# Binding a Lysine-Ringed Nonpolar Patch with a Small Helical Protein

The target is a ubiquitin-like domain-containing protein from Endopterygota. Its binding site poses a mixed chemical problem. Strands offer a greasy surface of isoleucine, valine, methionine and phenylalanine, which favors nonpolar side chains, but lysines stand around that surface and glutamine and backbone groups lie at its edge. A binder has to bury oil against oil while giving the surrounding charge and polarity acceptable partners. The binder here is a 64-residue minibinder made of three helices, of which the first and third face the target. Every structure and every binding outcome described below is computed from modelled complexes, not measured in a laboratory.

Target sequence: MIITLKNLQQQTFTIEIDPSKTVKDLKDKIEAQEKYPALHQKLIYAGKILVDDDPLTQYNIDEKKFIVVMVSKPKVAETSTSNTDDAAKERTRYF

Starting binder sequence: SDDEEAKEMIEMIKQLIEVVKDEPELRELVREVERRLRRARSSREIRRIYQDFVRRLLEWLERQ

In silico complex, binder last:
Amino acid sequence: MIITLKNLQQQTFTIEIDPSKTVKDLKDKIEAQEKYPALHQKLIYAGKILVDDDPLTQYNIDEKKFIVVMVSKPKVAETSTSNTDDAAKERTRYF
Amino acid sequence: SDDEEAKEMIEMIKQLIEVVKDEPELRELVREVERRLRRARSSREIRRIYQDFVRRLLEWLERQ
Repeated sequence: MIITLKNLQQQTFTIEIDPSKTVKDLKDKIEAQEKYPALHQKLIYAGKILVDDDPLTQYNIDEKKFIVVMVSKPKVAETSTSNTDDAAKERTRYF
Repeated sequence: SDDEEAKEMIEMIKQLIEVVKDEPELRELVREVERRLRRARSSREIRRIYQDFVRRLLEWLERQ
């Protein structure tokens, strides 16, 4: 199935995944494609936070709708690494 | 279009509110955002509401 996701900056992307896979598998694919650390992702669909161990089929995801992806920063946000220009070239900072 | 973008922002706000509606620390934020959405008359106002809501929600998440 093709899942449409939207981040809080209103940017949209798609992931192709077998619906028998878990939410954790989806987060891993998102990390591989968009570079959002899977451990920091929250996925929201139909007013619910999706749970890592649940199969995607449990949520009855409609391909015509989107999943919201939020990426949280670490509580001790270390800004010292943010002064590298390499991080700025990713176009999307976390948040 | 600006109108389509605003509709998607409203939908995202609604989804986020459902996730956080039971959090006591966010009760005032949710009430404020819902009130502002009822009064908004333009896509620009909706964008400002959305951006303010997201900023304050993310600040709260960092404290968790």

In the starting model, the binder's helix 1 lies across the patch. Its Met12 covers the target's Leu8, Phe66 and Val68, and its Val19 reaches Ile44, Lys48 and Ile49. Helix 3 sits beside the target's Leu8 loop, with Tyr50, Val54 and Leu58 against Leu8 and Leu61 against Met70. This design is the first baseline. Each variant is compared with the baseline current at that point and replaces it only if the modelled interaction gets stronger.

## The Lys6 edge of helix 1

The first variant carries E8R, a swap near the start of the binder's helix 1. The modelled interaction gets much weaker, and the baseline stands. In the baseline, the binder's Glu8 forms a salt bridge with the target's Lys6. With Arg8 the model no longer settles on a trustworthy placement, so there are no new contacts to interpret. The likely reason is charge: arginine puts a positive group where a negative one had been paired with a lysine.

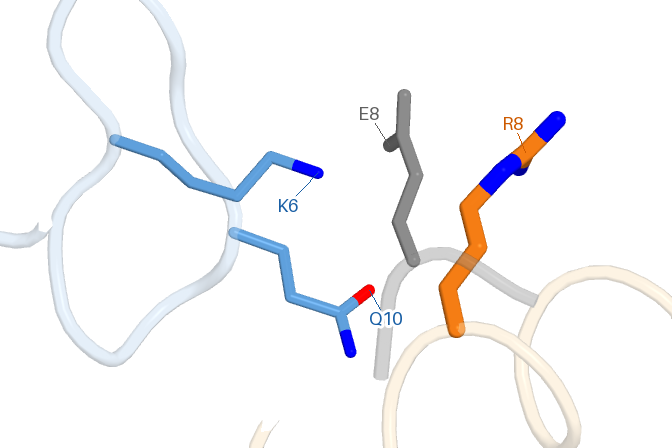
Close-up of E8R, with the old side chain in gray, the new one in orange, and the target's Lys6 and Gln10 in blue. The close-ups each come from a single predicted structure, whose polar contacts are dashed; the text follows the consensus of the predictions, so the two can differ.

## The tail end of the binder

The next variant carries Q64Y, at the binder's last residue, in the loop after helix 3. Here the modelled interaction gets weaker, and the baseline is kept. Gln64 has no lasting contact with the target, while Tyr64 gains only a glancing one with the target's Lys75. The added ring finds little to rest against, but the contacts do not explain why the prediction should fall.

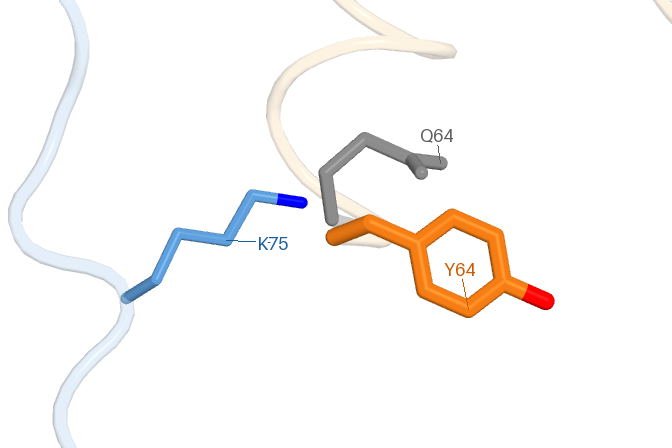
Close-up of Q64Y, with the target's Lys75.

E62A sits two residues earlier, near the end of helix 3. The modelled interaction stays about as strong as before, so this swap is not carried forward. Glu62 only grazes the target's Lys73, and Ala62 does the same. Opposite charges could in principle attract here, but the model shows no salt bridge, so removing the acid probably gives up little.

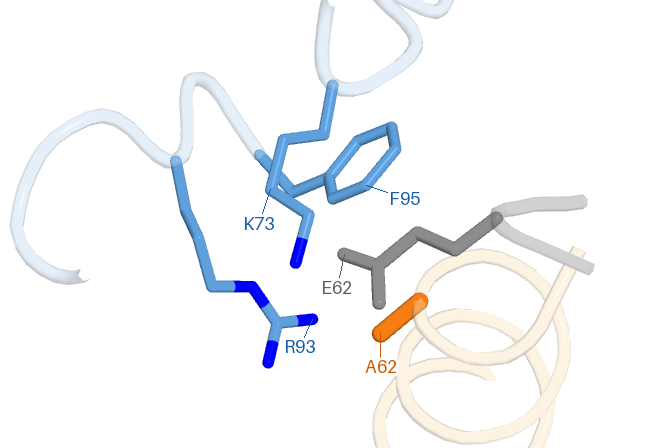
Close-up of E62A, with the target's Lys73, Arg93 and Phe95.

## The middle of helix 1

Two swaps on helix 1 come together in the next variant: E11R and V19L. The modelled interaction gets much weaker, and the baseline does not change. Before the swaps, the binder's Glu11 lightly meets the target's Phe66, while Val19 lies against Ile44, Lys48 and Ile49. Afterwards neither new residue has a reliable modelled position. Arg11 reverses a charge and Leu19 enlarges a side chain in a contact region; either could be responsible, and this variant cannot separate them.

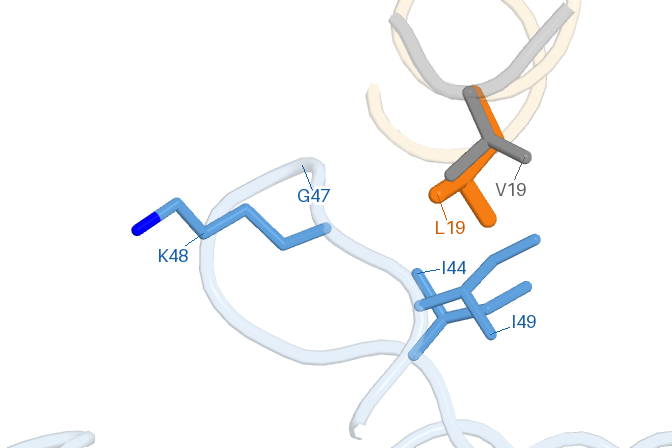
Close-up of V19L, the variant laid onto the earlier design's pose, with the target's Ile44, Gly47, Lys48 and Ile49.

## Helix 3 beside the Leu8 loop

Y50F changes a residue early in the binder's helix 3, removing a hydroxyl and keeping the ring. The modelled interaction gets weaker, and the baseline remains in place. Tyr50 hydrogen-bonds to the backbone of the target's Leu8 and also rests against that residue. Phe50 loses the hydrogen bond and lies against the target's Gln10 instead. Phenylalanine's side chain cannot hydrogen-bond, which plausibly accounts for the loss.

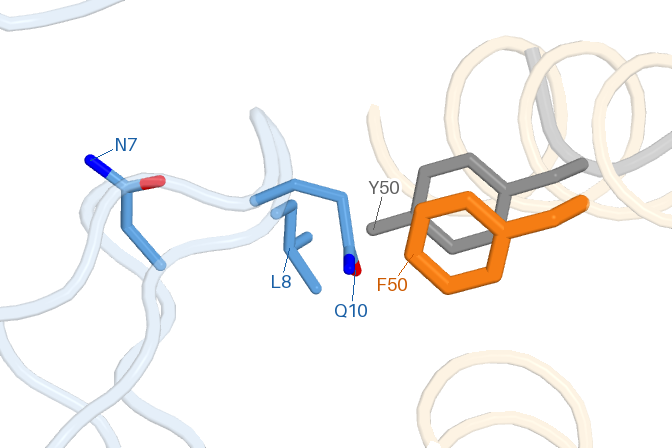
Close-up of Y50F, with the target's Asn7, Leu8 and Gln10.

The following variant combines L16V on helix 1 with L58M on helix 3. The modelled interaction gets stronger, and this double variant becomes the new baseline. Leu16 has faint contact with the target's Leu8, Ile44 and Met70; Val16 has equally faint contact with Ile44 and Val68. Position 58 meets the target's Leu8 and Phe95 both before and after. Both swaps keep a nonpolar side chain facing a nonpolar area, but the contacts change too little to explain the gain, and it cannot be assigned to either swap alone.

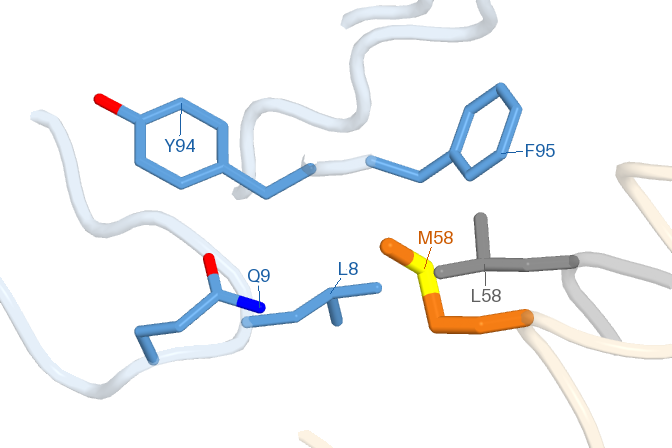
Close-up of L58M, with the target's Leu8, Gln9, Tyr94 and Phe95.

## Helix 1 across Phe66 and Gly47

M12S, in the middle of helix 1, is paired with Q64E at the binder's end. The modelled interaction gets much weaker, and the baseline holds. Met12 spreads over the target's Lys6, Asn7, Leu8, Phe66 and Val68. Ser12 keeps none of that coverage and forms a hydrogen bond with the target's Gln10. Position 64 lacks a lasting target contact in either form. The small, polar serine probably leaves nonpolar surface uncovered, though Q64E is not ruled out as a contributor.

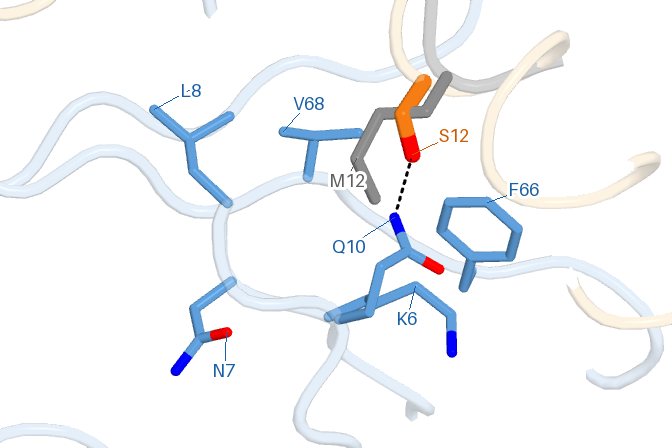
Close-up of M12S, with the target's Lys6, Asn7, Leu8, Gln10, Phe66 and Val68.

E18D shortens an acidic side chain further along helix 1 without changing its charge. The modelled interaction gets weaker, and the baseline stays as it is. Both Glu18 and Asp18 lie against the target's Gly47, so the listed contact survives. Reach is the plain difference between them, and the shorter aspartate may fill this spot less well, but the contacts themselves do not show why.

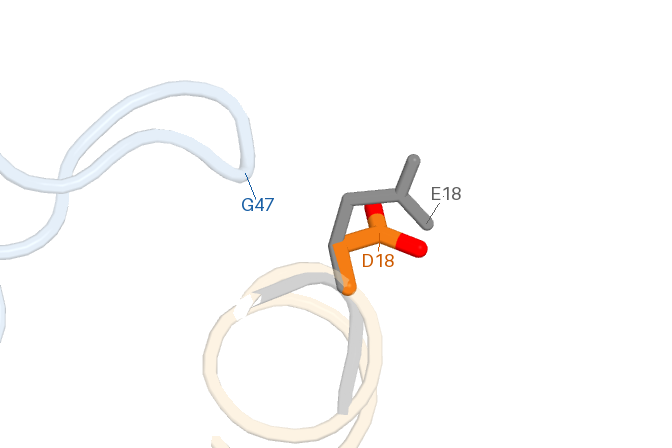
Close-up of E18D, the old binder laid onto the new pose, with the target's Gly47.

E11P puts a proline inside helix 1. The modelled interaction gets much weaker, so the swap is dropped. Glu11 rests against the target's Phe66, whereas Pro11 has no lasting contact. The binder's Gln15, one turn further on, also loses its contact with the target's Ala46. Proline is a poor fit within a helix, and a disturbed helix 1 would be expected to affect neighboring contacts as well as its own.

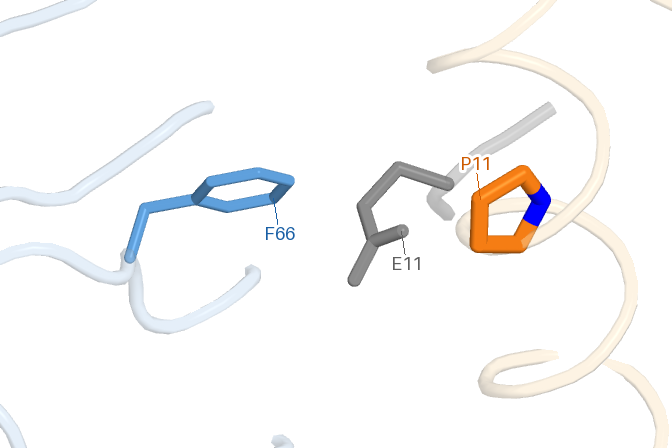
Close-up of E11P, with the target's Phe66.

## Tyr50 and its polar partners

Two helix 3 swaps, Y50D and E62R, are modelled together. The interaction comes out about equal to the baseline's, and the baseline is retained. Tyr50 now hydrogen-bonds to both the backbone of the target's Leu8 and the target's Gln10, and lies against both residues. Asp50 keeps only the hydrogen bond to Gln10. Elsewhere, the binder's Met12 gains contact with Gln10, Leu57 with Leu8, and Met58 with Gln9. Arg62 loses the faint touch on the target's Lys73. Keeping a polar group at position 50, together with the new contacts nearby, may offset what the ring gave, but the paired swap leaves this uncertain.

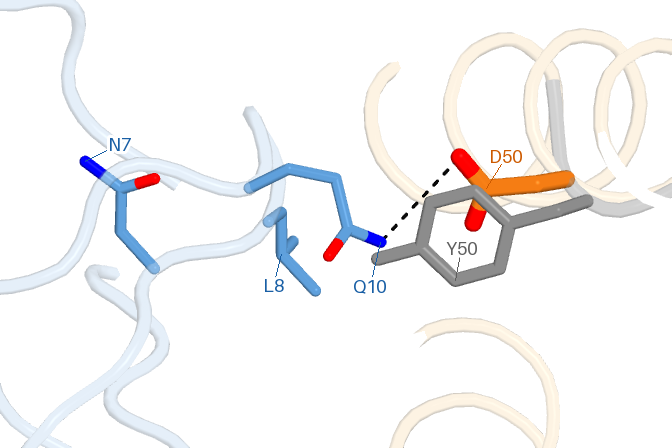
Close-up of Y50D, with the target's Asn7, Leu8 and Gln10.

## The center of the nonpolar patch

M12K returns to the middle of helix 1, joined by R63L near the end of helix 3. The modelled interaction gets much weaker, and the baseline is unchanged. Met12 again covers the target's Lys6, Asn7, Leu8, Phe66 and Val68, while Arg63 has no lasting contact. The variant yields no placement that can be trusted. Lysine would bring a positive charge to a nonpolar area that also includes Lys6, a likely handicap, although R63L is not tested separately.

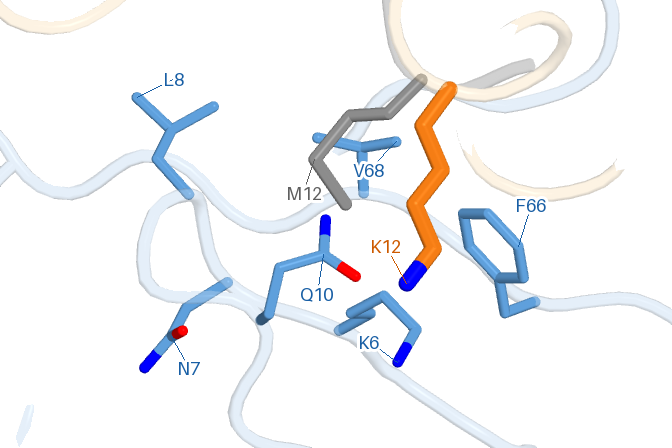
Close-up of M12K, the variant laid onto the earlier design's pose, with the target's Lys6, Asn7, Leu8, Gln10, Phe66 and Val68.

Q15M exchanges a polar side chain on helix 1 for a long nonpolar one. The modelled interaction gets weaker, and the baseline stays. Gln15 hydrogen-bonds to the backbone of the target's Ala46 and Gly47 and rests on Ala46. Met15 turns to the target's Ile44, Phe66 and Val68, and the binder's Glu8 loses its contact with Phe66. The new nonpolar contacts apparently do not repay what is given up.

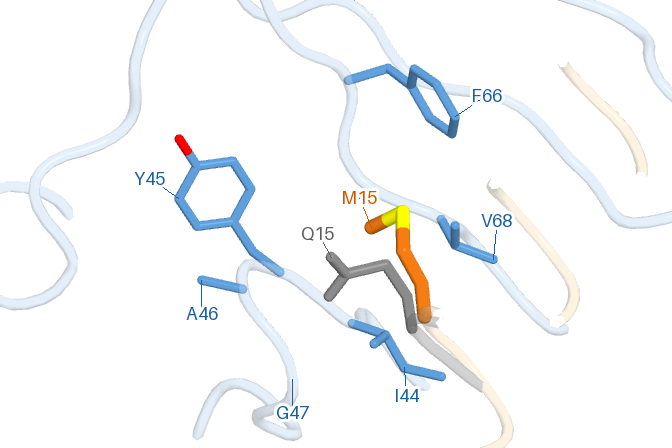
Close-up of Q15M, with the target's Ile44, Tyr45, Ala46, Gly47, Phe66 and Val68.

E18D reappears, this time with L61G near the end of helix 3. The modelled interaction gets weaker, and the baseline is kept. Asp18 still lies against the target's Gly47. Leu61 has light contact with the target's Met70 and Phe95, and Gly61, which has no side chain to offer, has none that lasts. Since E18D alone already weakens the prediction against this same baseline, any added cost of L61G remains unknown.

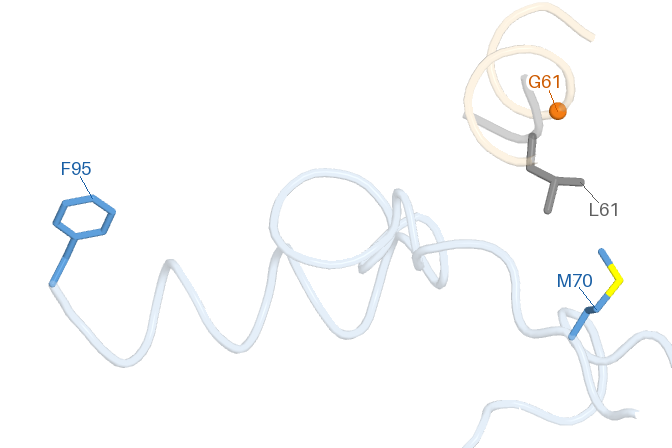
Close-up of L61G, with the target's Met70 and Phe95.

Q15L places a branched nonpolar side chain at position 15. The modelled interaction gets stronger, and this variant becomes the baseline. Leu15 gives up the same backbone hydrogen bonds and lies against the target's Phe66 and Val68. The binder's Leu61 gains contact with the target's Lys42, while Glu8 and Met12 lose contact with Phe66. Leucine suits the nonpolar surface, but so should methionine. Leucine's more compact shape may matter, yet the contacts do not clearly settle why the two differ.

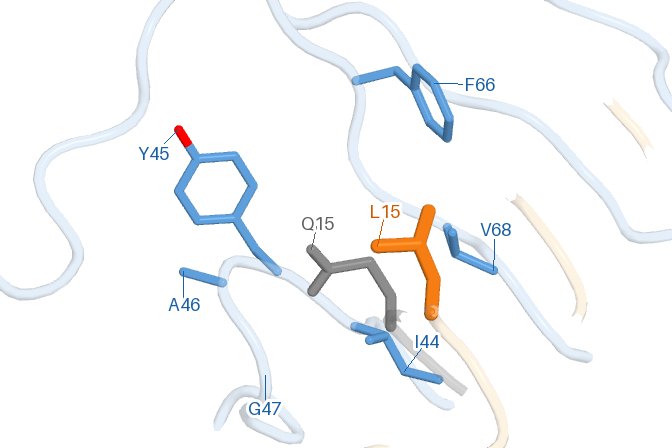
Close-up of Q15L, with the target's Ile44, Tyr45, Ala46, Gly47, Phe66 and Val68.

## Position 9 and the Gln10 edge

M9R, near the start of helix 1, is combined with E28R on helix 2. The modelled interaction gets much weaker, and the baseline stands. Met9 has only light contact with the target's Gln10; Arg9 both hydrogen-bonds to it and rests against it. Meanwhile, the binder's Tyr50 loses its hydrogen bond to Gln10, and Leu15 loses contact with the target's Val68. Position 28 has no lasting target contact in either form. More local contact clearly does not guarantee a better prediction.

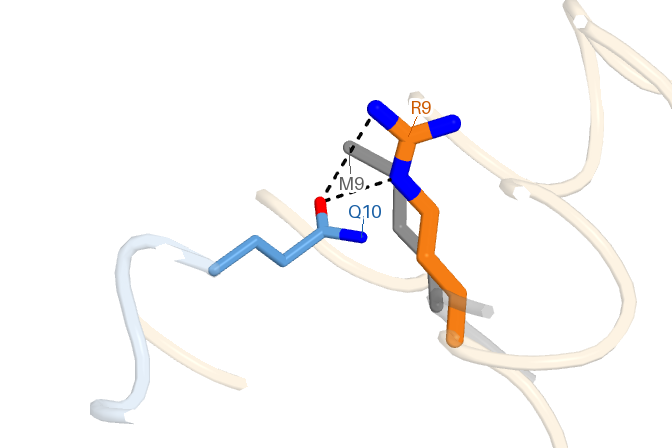
Close-up of M9R in the variant that also carries E28R, with the target's Gln10.

M9R is then modelled alone. The interaction again gets much weaker, and the baseline does not move. Arg9 makes the same new contacts with the target's Gln10, and Tyr50 again loses its hydrogen bond there. Met12 exchanges contact with the target's Lys6 for contact with Phe66, while Glu8 gains contact with Lys6. M9R is therefore enough to produce a large predicted loss without E28R. An added positive charge close to a lysine-bearing edge is a plausible cause.

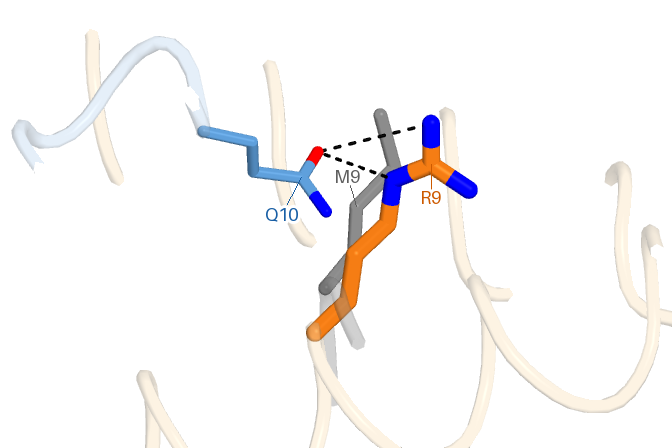
Close-up of M9R on its own, with the target's Gln10.

## The final design

The last baseline is the best design overall. It differs from the start by L16V, L58M and Q15L, and its modelled interaction is much stronger than the starting design's.

Final binder sequence: SDDEEAKEMIEMIKLVIEVVKDEPELRELVREVERRLRRARSSREIRRIYQDFVRRLMEWLERQ

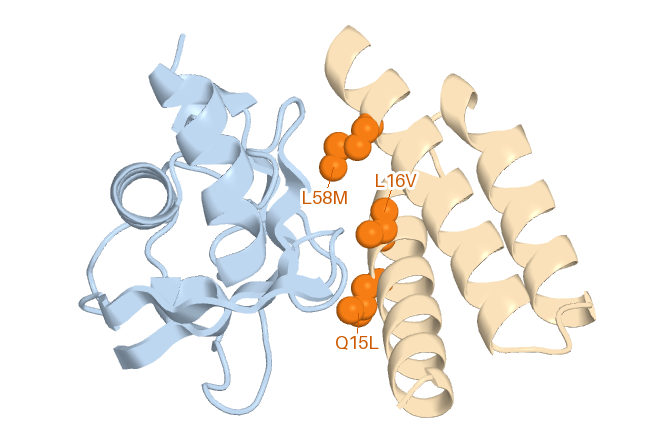
The whole final complex, with the target in pale blue, the binder in pale orange, and the side chains that differ from the start as orange spheres.

## What this target wants from a binder

The predictions favor a nonpolar helix 1 face with an acid at its edge. Glu8 pairs with the target's Lys6, and reversing its charge is costly. Position 9 does not tolerate arginine, even though arginine contacts Gln10 more fully than methionine does. Position 12 appears to need a broad nonpolar side chain such as methionine over Leu8 and Val68; serine and lysine both accompany large losses, each alongside a second swap.

Position 15 favors leucine against Phe66 and Val68, but not methionine, so nonpolar character alone is not a sufficient rule. Val19 covers Ile44, Lys48 and Ile49 in the final model, and enlarging it remains unproven as a fault because it was changed only with E11R. Proline should be kept out of position 11, and glutamate is preferred to aspartate at position 18.

On helix 3, position 50 benefits from a side chain that can hydrogen-bond: tyrosine reaches the Leu8 backbone and Gln10, phenylalanine does worse, and aspartate about holds level when paired with E62R. Val54, Leu57 and Met58 supply nonpolar cover for Leu8, while Leu61 meets Lys42, Met70 and Ser72. Position 62 seems tolerant, and a tyrosine at position 64 is best avoided. The broad lesson is to match nonpolar side chains to the patch, keep acid opposite Lys6, and judge a new contact by the whole modelled interface, not by its presence alone.